Substitutions in a minibinder against a bacterial SCP domain

An arginine on one strand of the target, with glutamates nearby and proline-bearing loops around it, gives this site its mixed charged and nonpolar character. The target is an SCP orthologue domain-containing protein from Alloscardovia macacae, and the binder is a helical protein of 68 residues. Nothing here is measured in a laboratory: every structure and every effect comes from a computed prediction.

Target sequence: MPVIKAEDILEGETALRQWAGLARAAAEQAHTSSERLTIAPRLGRRQMAMAVRYALYMLQLRAPGPGVEVRVAPFAAVKVLDGPKSDPHNLTPPDVIELEPAVWLRLACGITRWDEEREAGHISAMGERDNLSRFLPLPVD

Starting binder: MNVIELLKKILKALEEIGDPDAYEYYKYMLEEAEYAEKHGNLEKFKGLYKKELERSEKDFEKYLKEQQ

Predicted complex (target, then binder):
């Protein structure tokens, strides 16, 4: 199942741009990294889902492969990065990165860096290969 | 409450809310949990998804309180 349906791609791009605009405005008022790590503008629930899904779609284009599952509950999960294939129905899922939606969107839009979010405890990841920093931020205008 | 019962309860709540986007996500999770149970792997499934499932349970209970 694709992370975003083809007919929803424009809606997803629009939602992500709107979220990014709000987050960047909030970041202009932030004086510390602690304040930036809390930036979480609220869109409608569908808009949040579409922004998350579109950002994961962009990540998947940049880092295709079956090696790591990036999970942003409750809206989406994708597999990214080269690595050993696992059978999702059998026993050995890939390594998992878990992020809350605002954490994912901050990283995608460049509001925060991977290391900042990880040190703040916002990233659930177990392996050394479970690091997306080289693909972030995404090209969101 | 076991993980399958939790997921079914979440799906029922999402049907009442009318949130098809979140519903699709948890429907996939339930299918994976049921497959794992059938093959004797439910505890492995629970371990791999523990943090997300605990957070989902908290979010579900918070949602019910806000409905009051």
């Amino acid at each position: 199942m694709p992370v975003i349906k083809a007919e929803d791609i424009l809606e997803g791009e629009t939602a992500l741009r709107q979220w990014a605009g709000l987050a960047r405005a909030a970041a202009e008022q932030a004086h510390t990294s602690s304040e930036r790590l809390t930036i979480a503008p609220r869109l409608g629930r569908r808009q949040m889902a579409m922004a998350v899904r579109y950002a994961l779609y962009m990540l998947q284009l940049r880092a295709p492969g079956p090696g790591v599952e990036v999970r942003v509950a409750p809206f989406a999960a994708v597999k990214v990065l080269d690595g050993p294939k696992s059978d999702p129905h059998n026993l050995t899922p890939p390594d998992v990165i878990e992020l809350e939606p605002a954490v994912w969107l901050r990283l995608a839009c460049g509001i925060t860096r991977w290391d900042e979010e990880r040190e703040a405890g916002h990233i659930s990841a177990m392996g050394e290969r479970d690091n997306l920093s080289r693909f972030l931020p995404l090209p969101v205008d | 409450m076991n993980v399958i019962e939790l997921l079914k309860k979440i799906l029922k709540a999402l049907e009442e809310i009318g949130d098809p986007d979140a519903y699709e996500y948890y429907k996939y999770m339930l299918e994976e949990a049921e497959y794992a149970e059938k093959h004797g792997n439910l505890e492995k499934f629970k371990g791999l998804y523990k943090k997300e499932l605990e957070r989902s349970e908290k979010d579900f209970e918070k949602y019910l309180k806000e409905q009051q």

At the start, the binder's Asp19 and Asp21 pair with arginines 45, 46 and 53 of the target. Binder Tyr25 lies across target residues 73 to 76, while binder Glu52 pairs with that strand arginine, Arg71. Each mutant is built from and compared with the incumbent, the best design so far.

The first mutant has arginine in place of both Asp19 and Lys44, and is predicted to weaken binding. In the binder's loops, Asp19 makes a salt bridge to target Arg45 and Lys44 rests on target Leu91. The mutant has no reliable placement. Putting arginine opposite arginine is a plausible cause, though the two changes are not separated.

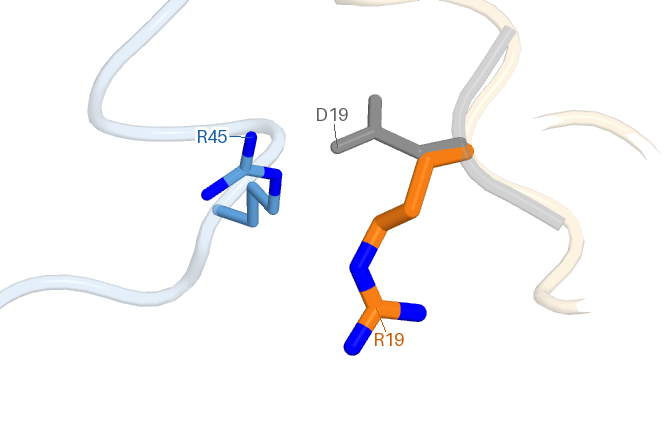
Arginine in place of Asp19 near target Arg45, overlaid on the earlier pose, with the old side chain gray, the new one orange and target residues blue. In every panel, a dashed line is a polar contact in that particular model; a bond that most other predictions lack is treated as absent in the text.

With glutamate in place of Lys44 and leucine in place of Arg55, predicted affinity falls. Arg55, on the binder's third helix, pairs with target Glu98 and Glu100, which leucine cannot do. The binding geometry becomes uncertain, and either substitution could be responsible.

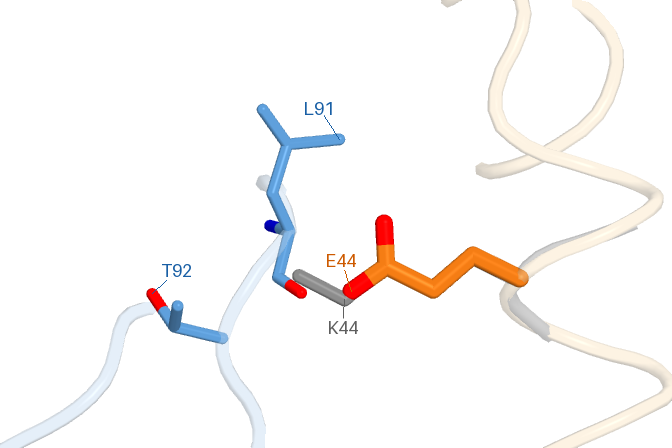
Glutamate in place of Lys44, overlaid on the earlier pose, with target Leu91 and Thr92.

Arginine in place of Met29, together with histidine in place of Phe45, is predicted to strengthen binding. Neither original residue holds a steady contact. Now the binder shifts: Arg29, on its second helix, lies against target Arg71 despite their like charges, and His45, in a loop, meets target Pro93. Binder Tyr28 also reaches target Glu69, while binder Tyr49 leaves Arg71. The added packing may explain the gain, but the credit belongs to the pair. This mutant becomes the incumbent.

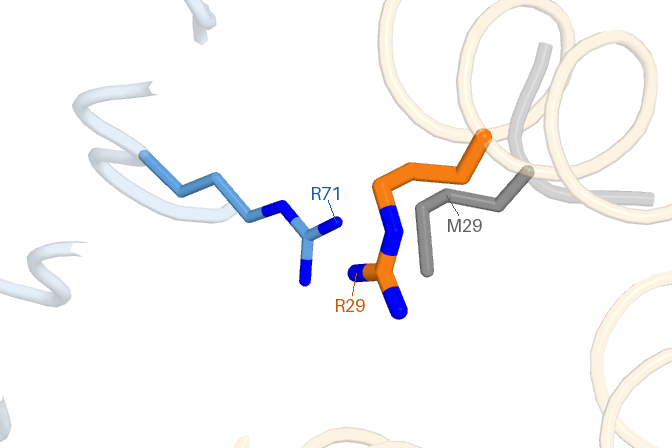
Arginine in place of Met29, with target Arg71.

Arginine in place of Lys44, this time alone, raises predicted affinity. Neither side chain touches the target consistently in this pose, and binder Tyr26 loses its contact with target Pro74, so the contacts do not explain the result. Arg44 is carried forward.

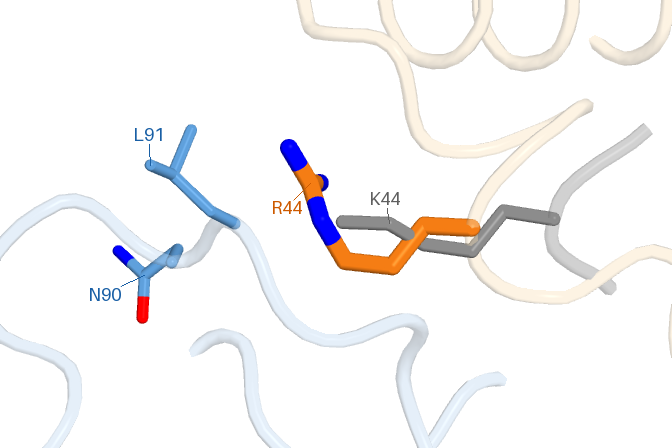
Arginine in place of Lys44, with target Asn90 and Leu91.

Asparagine in place of Glu32 is predicted to weaken binding. On the binder's second helix, Glu32 forms a salt bridge with target Lys79 while sitting near the like-charged Glu69. Asparagine hydrogen-bonds to Glu69 but gives up the bridge, which suggests that the attraction is worth more than relief from the repulsion.

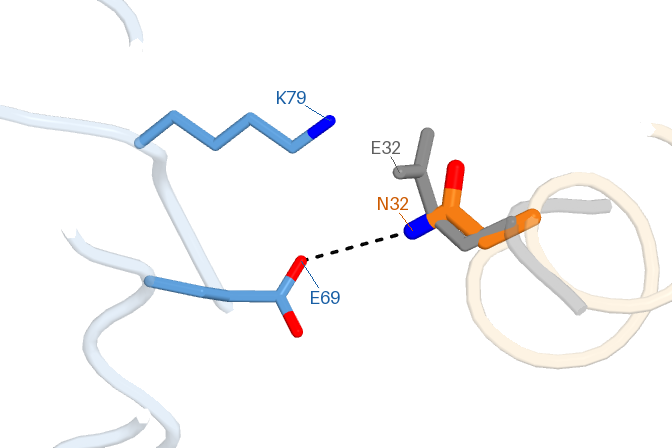
Asparagine in place of Glu32, with target Glu69 and Lys79.

Tryptophan in place of His45 brings a large fall in predicted affinity. Histidine sits against target Pro93, whereas the tryptophan mutant finds no dependable pose. The double ring may be too bulky for this spot.

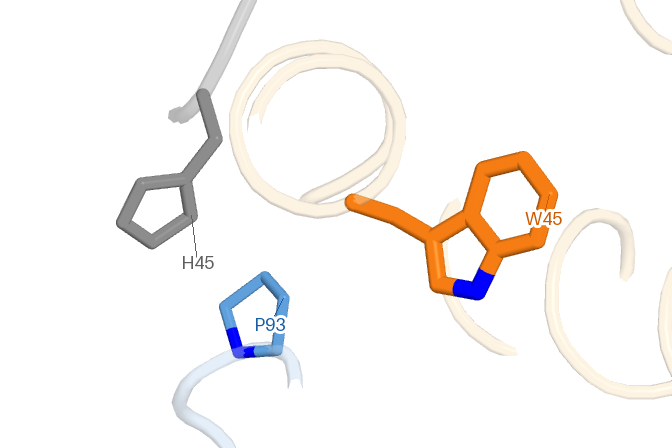
Tryptophan in place of His45, overlaid on the earlier pose, with target Pro93.

Leucine in place of Ala22 is predicted to weaken binding greatly. This alanine on the binder's second helix only grazes target Arg45 and Pro74, and with leucine the complex cannot be placed with confidence. A light contact need not mean spare room: the small side chain probably lets the helix come close.

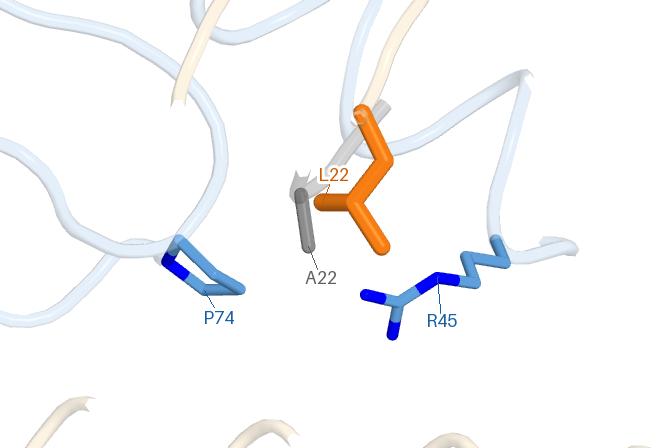
Leucine in place of Ala22, with target Arg45 and Pro74.

With tryptophan in place of Arg29 and alanine in place of Lys62, predicted affinity falls steeply. The incumbent uses Arg29 against target Arg71, and Lys62, on its third helix, in a salt bridge with target Glu100. No trustworthy pose remains, and added bulk cannot be told apart from lost charge as the cause.

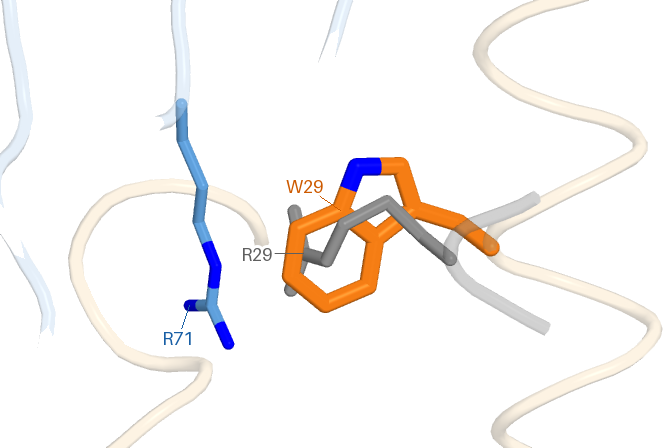
Tryptophan in place of Arg29, with target Arg71.

Tyrosine in place of Leu48 is predicted to strengthen binding. From the binder's third helix, leucine touches target Pro93 and Met126. Tyrosine keeps both, adds Pro94 and hydrogen-bonds to that proline's backbone, while binder Asn41 gains contact with target Leu91. The ring seems well suited to a nonpolar patch with an exposed backbone carbonyl. This mutant is the new incumbent.

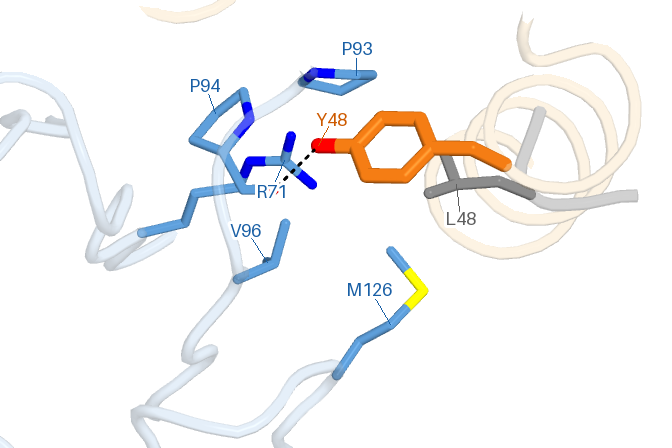
Tyrosine in place of Leu48, with target Arg71, Pro93, Pro94, Val96 and Met126.

Leucine in place of Glu32 lowers predicted affinity. The bridge to target Lys79 goes, and leucine only brushes target Glu69. Binder Arg29 now pairs with Glu69, but binder Tyr28 loses its hydrogen bond to that residue and its packing there and on target Ala77. As with asparagine, the missing acid is a likely cause.

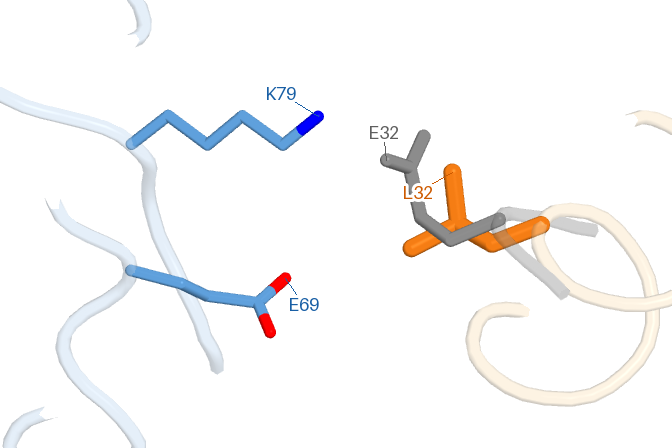
Leucine in place of Glu32, with target Glu69 and Lys79.

Methionine in place of Arg44, with tyrosine in place of Asp59, is predicted to weaken binding sharply. Position 44 skims target Leu91 either way. On the binder's third helix, Asp59 lies near the like-charged target Glu98, whereas tyrosine settles on target Pro74. The binder shifts, and its Tyr28 leaves target Glu69 and Ala77. The new contact may come at the expense of the wider fit, though neither substitution is isolated.

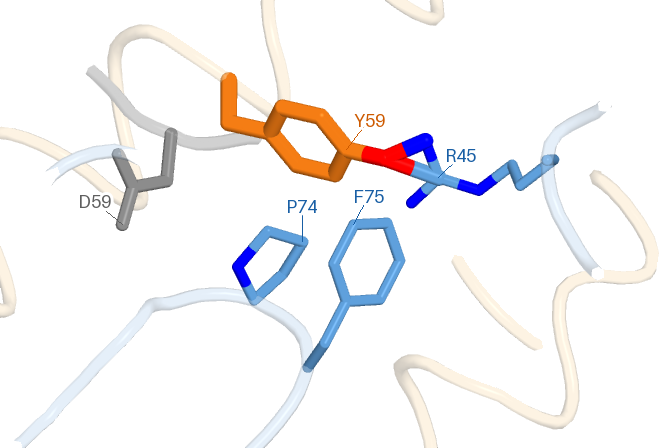
Tyrosine in place of Asp59, with the old binder overlaid on the new pose and target Arg45, Pro74 and Phe75.

Phenylalanine in place of Tyr25 causes a large drop in predicted affinity. Both rings, on the binder's second helix, cover target Ala73, Pro74, Phe75 and Ala76, so the local contacts do not show why the hydroxyl matters. Farther off, binder Tyr48 loses its hydrogen bond to target Pro94 and binder Tyr28 its packing on target Glu69, hinting at a subtle change in seating.

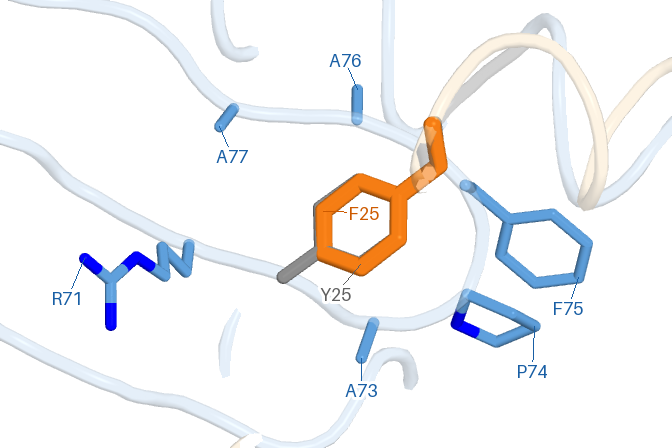
Phenylalanine in place of Tyr25, with target Arg71 and residues Ala73 through Ala77.

Methionine in place of Tyr63 leaves predicted affinity about the same. The tyrosine, late in the binder's third helix, touches target Pro74. Methionine makes no lasting contact, while binder Tyr25 picks up target Ala77. The lost contact appears dispensable, and the incumbent stays.

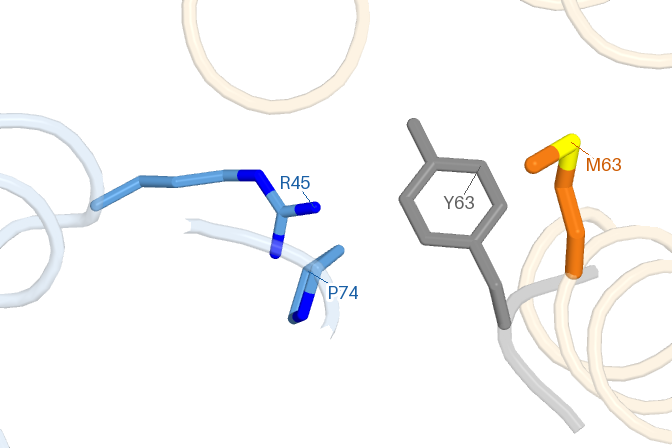
Methionine in place of Tyr63, with target Arg45 and Pro74.

Phenylalanine in place of Asp19 is predicted to weaken binding. It trades the salt bridge with target Arg45 for packing on Arg45 and Phe75, and binder Tyr28 again loses target Glu69 and Ala77. Together with the earlier arginine mutant, this suggests that the position prefers an acid.

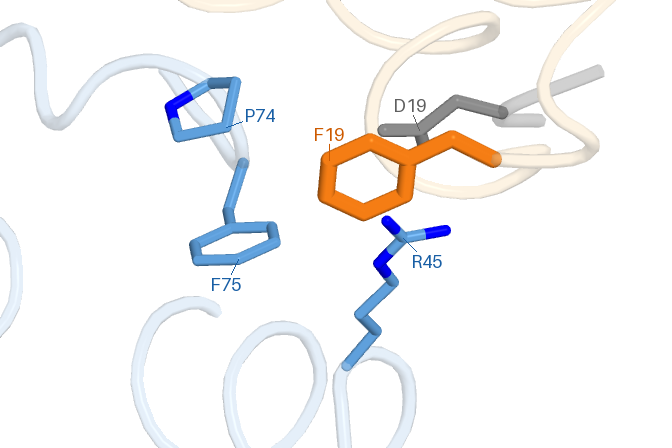
Phenylalanine in place of Asp19, with target Arg45, Pro74 and Phe75.

With asparagine in place of Tyr28 and lysine in place of Tyr49, predicted affinity falls a long way. Asn28 just reaches target Met1, giving up Glu69 and Ala77, and Lys49 lacks the tyrosine's contact with target Pro93. The binder moves, breaking the bridge from its Glu32 to target Lys79 and the hydrogen bond from its Tyr48 to target Pro94. The two rings may steady the pose, but their shares are unknown.

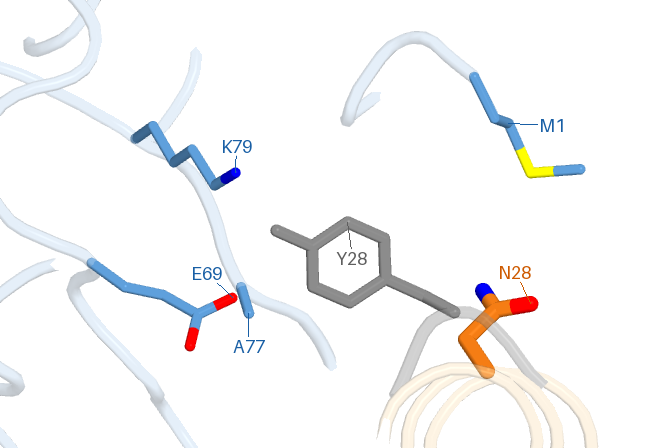
Asparagine in place of Tyr28, with target Met1, Glu69, Ala77 and Lys79.

Glycine in place of Arg44 makes no clear difference to predicted binding. Only a faint touch on target Leu91 disappears. The arginine side chain therefore seems to add little directly, and its earlier gain remains unexplained. The incumbent is retained.

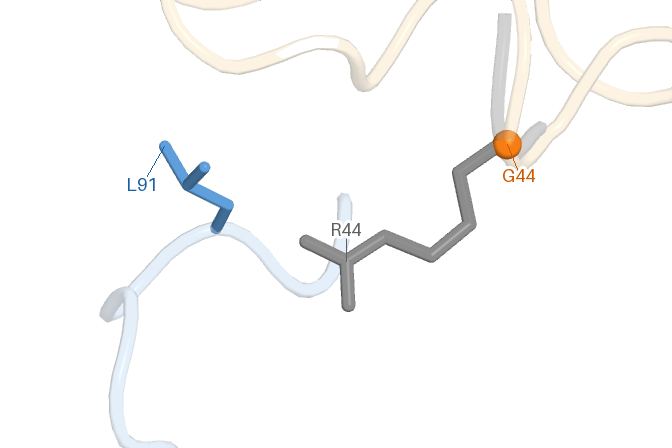
Glycine in place of Arg44, with target Leu91.

Lysine in place of Glu32 is predicted to weaken binding. The salt bridge with target Lys79 becomes a meeting of two positive charges, and new contacts from binder Tyr35 to target His89 and Leu91 apparently do not compensate. Polar, nonpolar and basic replacements all point to the value of the acid.

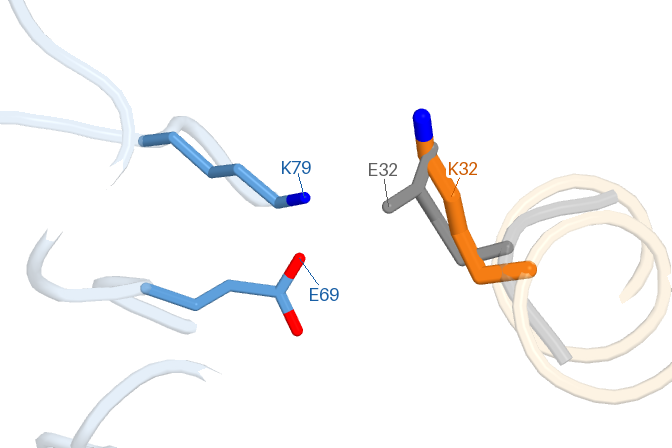
Lysine in place of Glu32, with target Glu69 and Lys79.

The best design overall is the incumbent carrying Arg29, Arg44, His45 and Tyr48. It is predicted to bind far more strongly than the start, with a confidently modelled interface.

Final binder: MNVIELLKKILKALEEIGDPDAYEYYKYRLEEAEYAEKHGNLERHKGYYKKELERSEKDFEKYLKEQQ

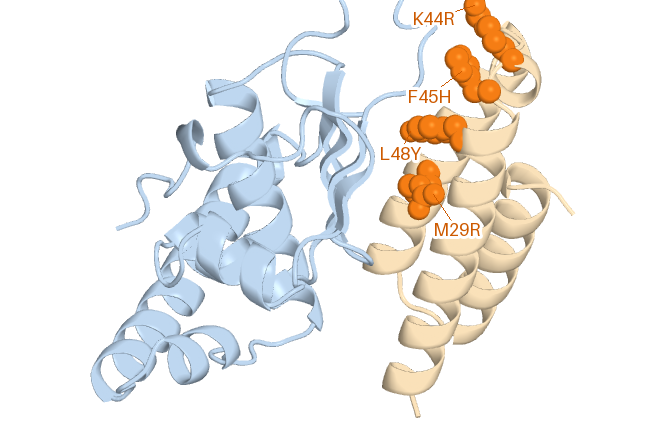
The final complex, with the target pale blue, the binder pale orange and the side chains that differ from the start as orange spheres.

The predictions favor a binder that meets this target's charges with opposite ones: aspartate at position 19 for target Arg45, and glutamate at 32 for target Lys79. The model also pairs binder Asp21 with target Arg46 and Arg53, and binder Glu52 with target Arg71, both untested. Binder Arg55 and Lys62 meet target Glu98 and Glu100, though each is changed only in a double mutant.

For packing, the predictions favor tyrosine at binder position 25, over target residues 73 to 76, and at 48, against target Pro93, Pro94 and Met126. Binder Tyr28 and Tyr49 are supported as a pair, as are Arg29 and His45, while positions 44 and 63 tolerate some change. They argue against enlarging Ala22, putting tryptophan at 45, removing the hydroxyl of Tyr25 or giving up the acids at 19 and 32. New contacts that pull binder Tyr28 away from target Glu69 also deserve caution, since that loss repeatedly accompanies weaker predicted binding.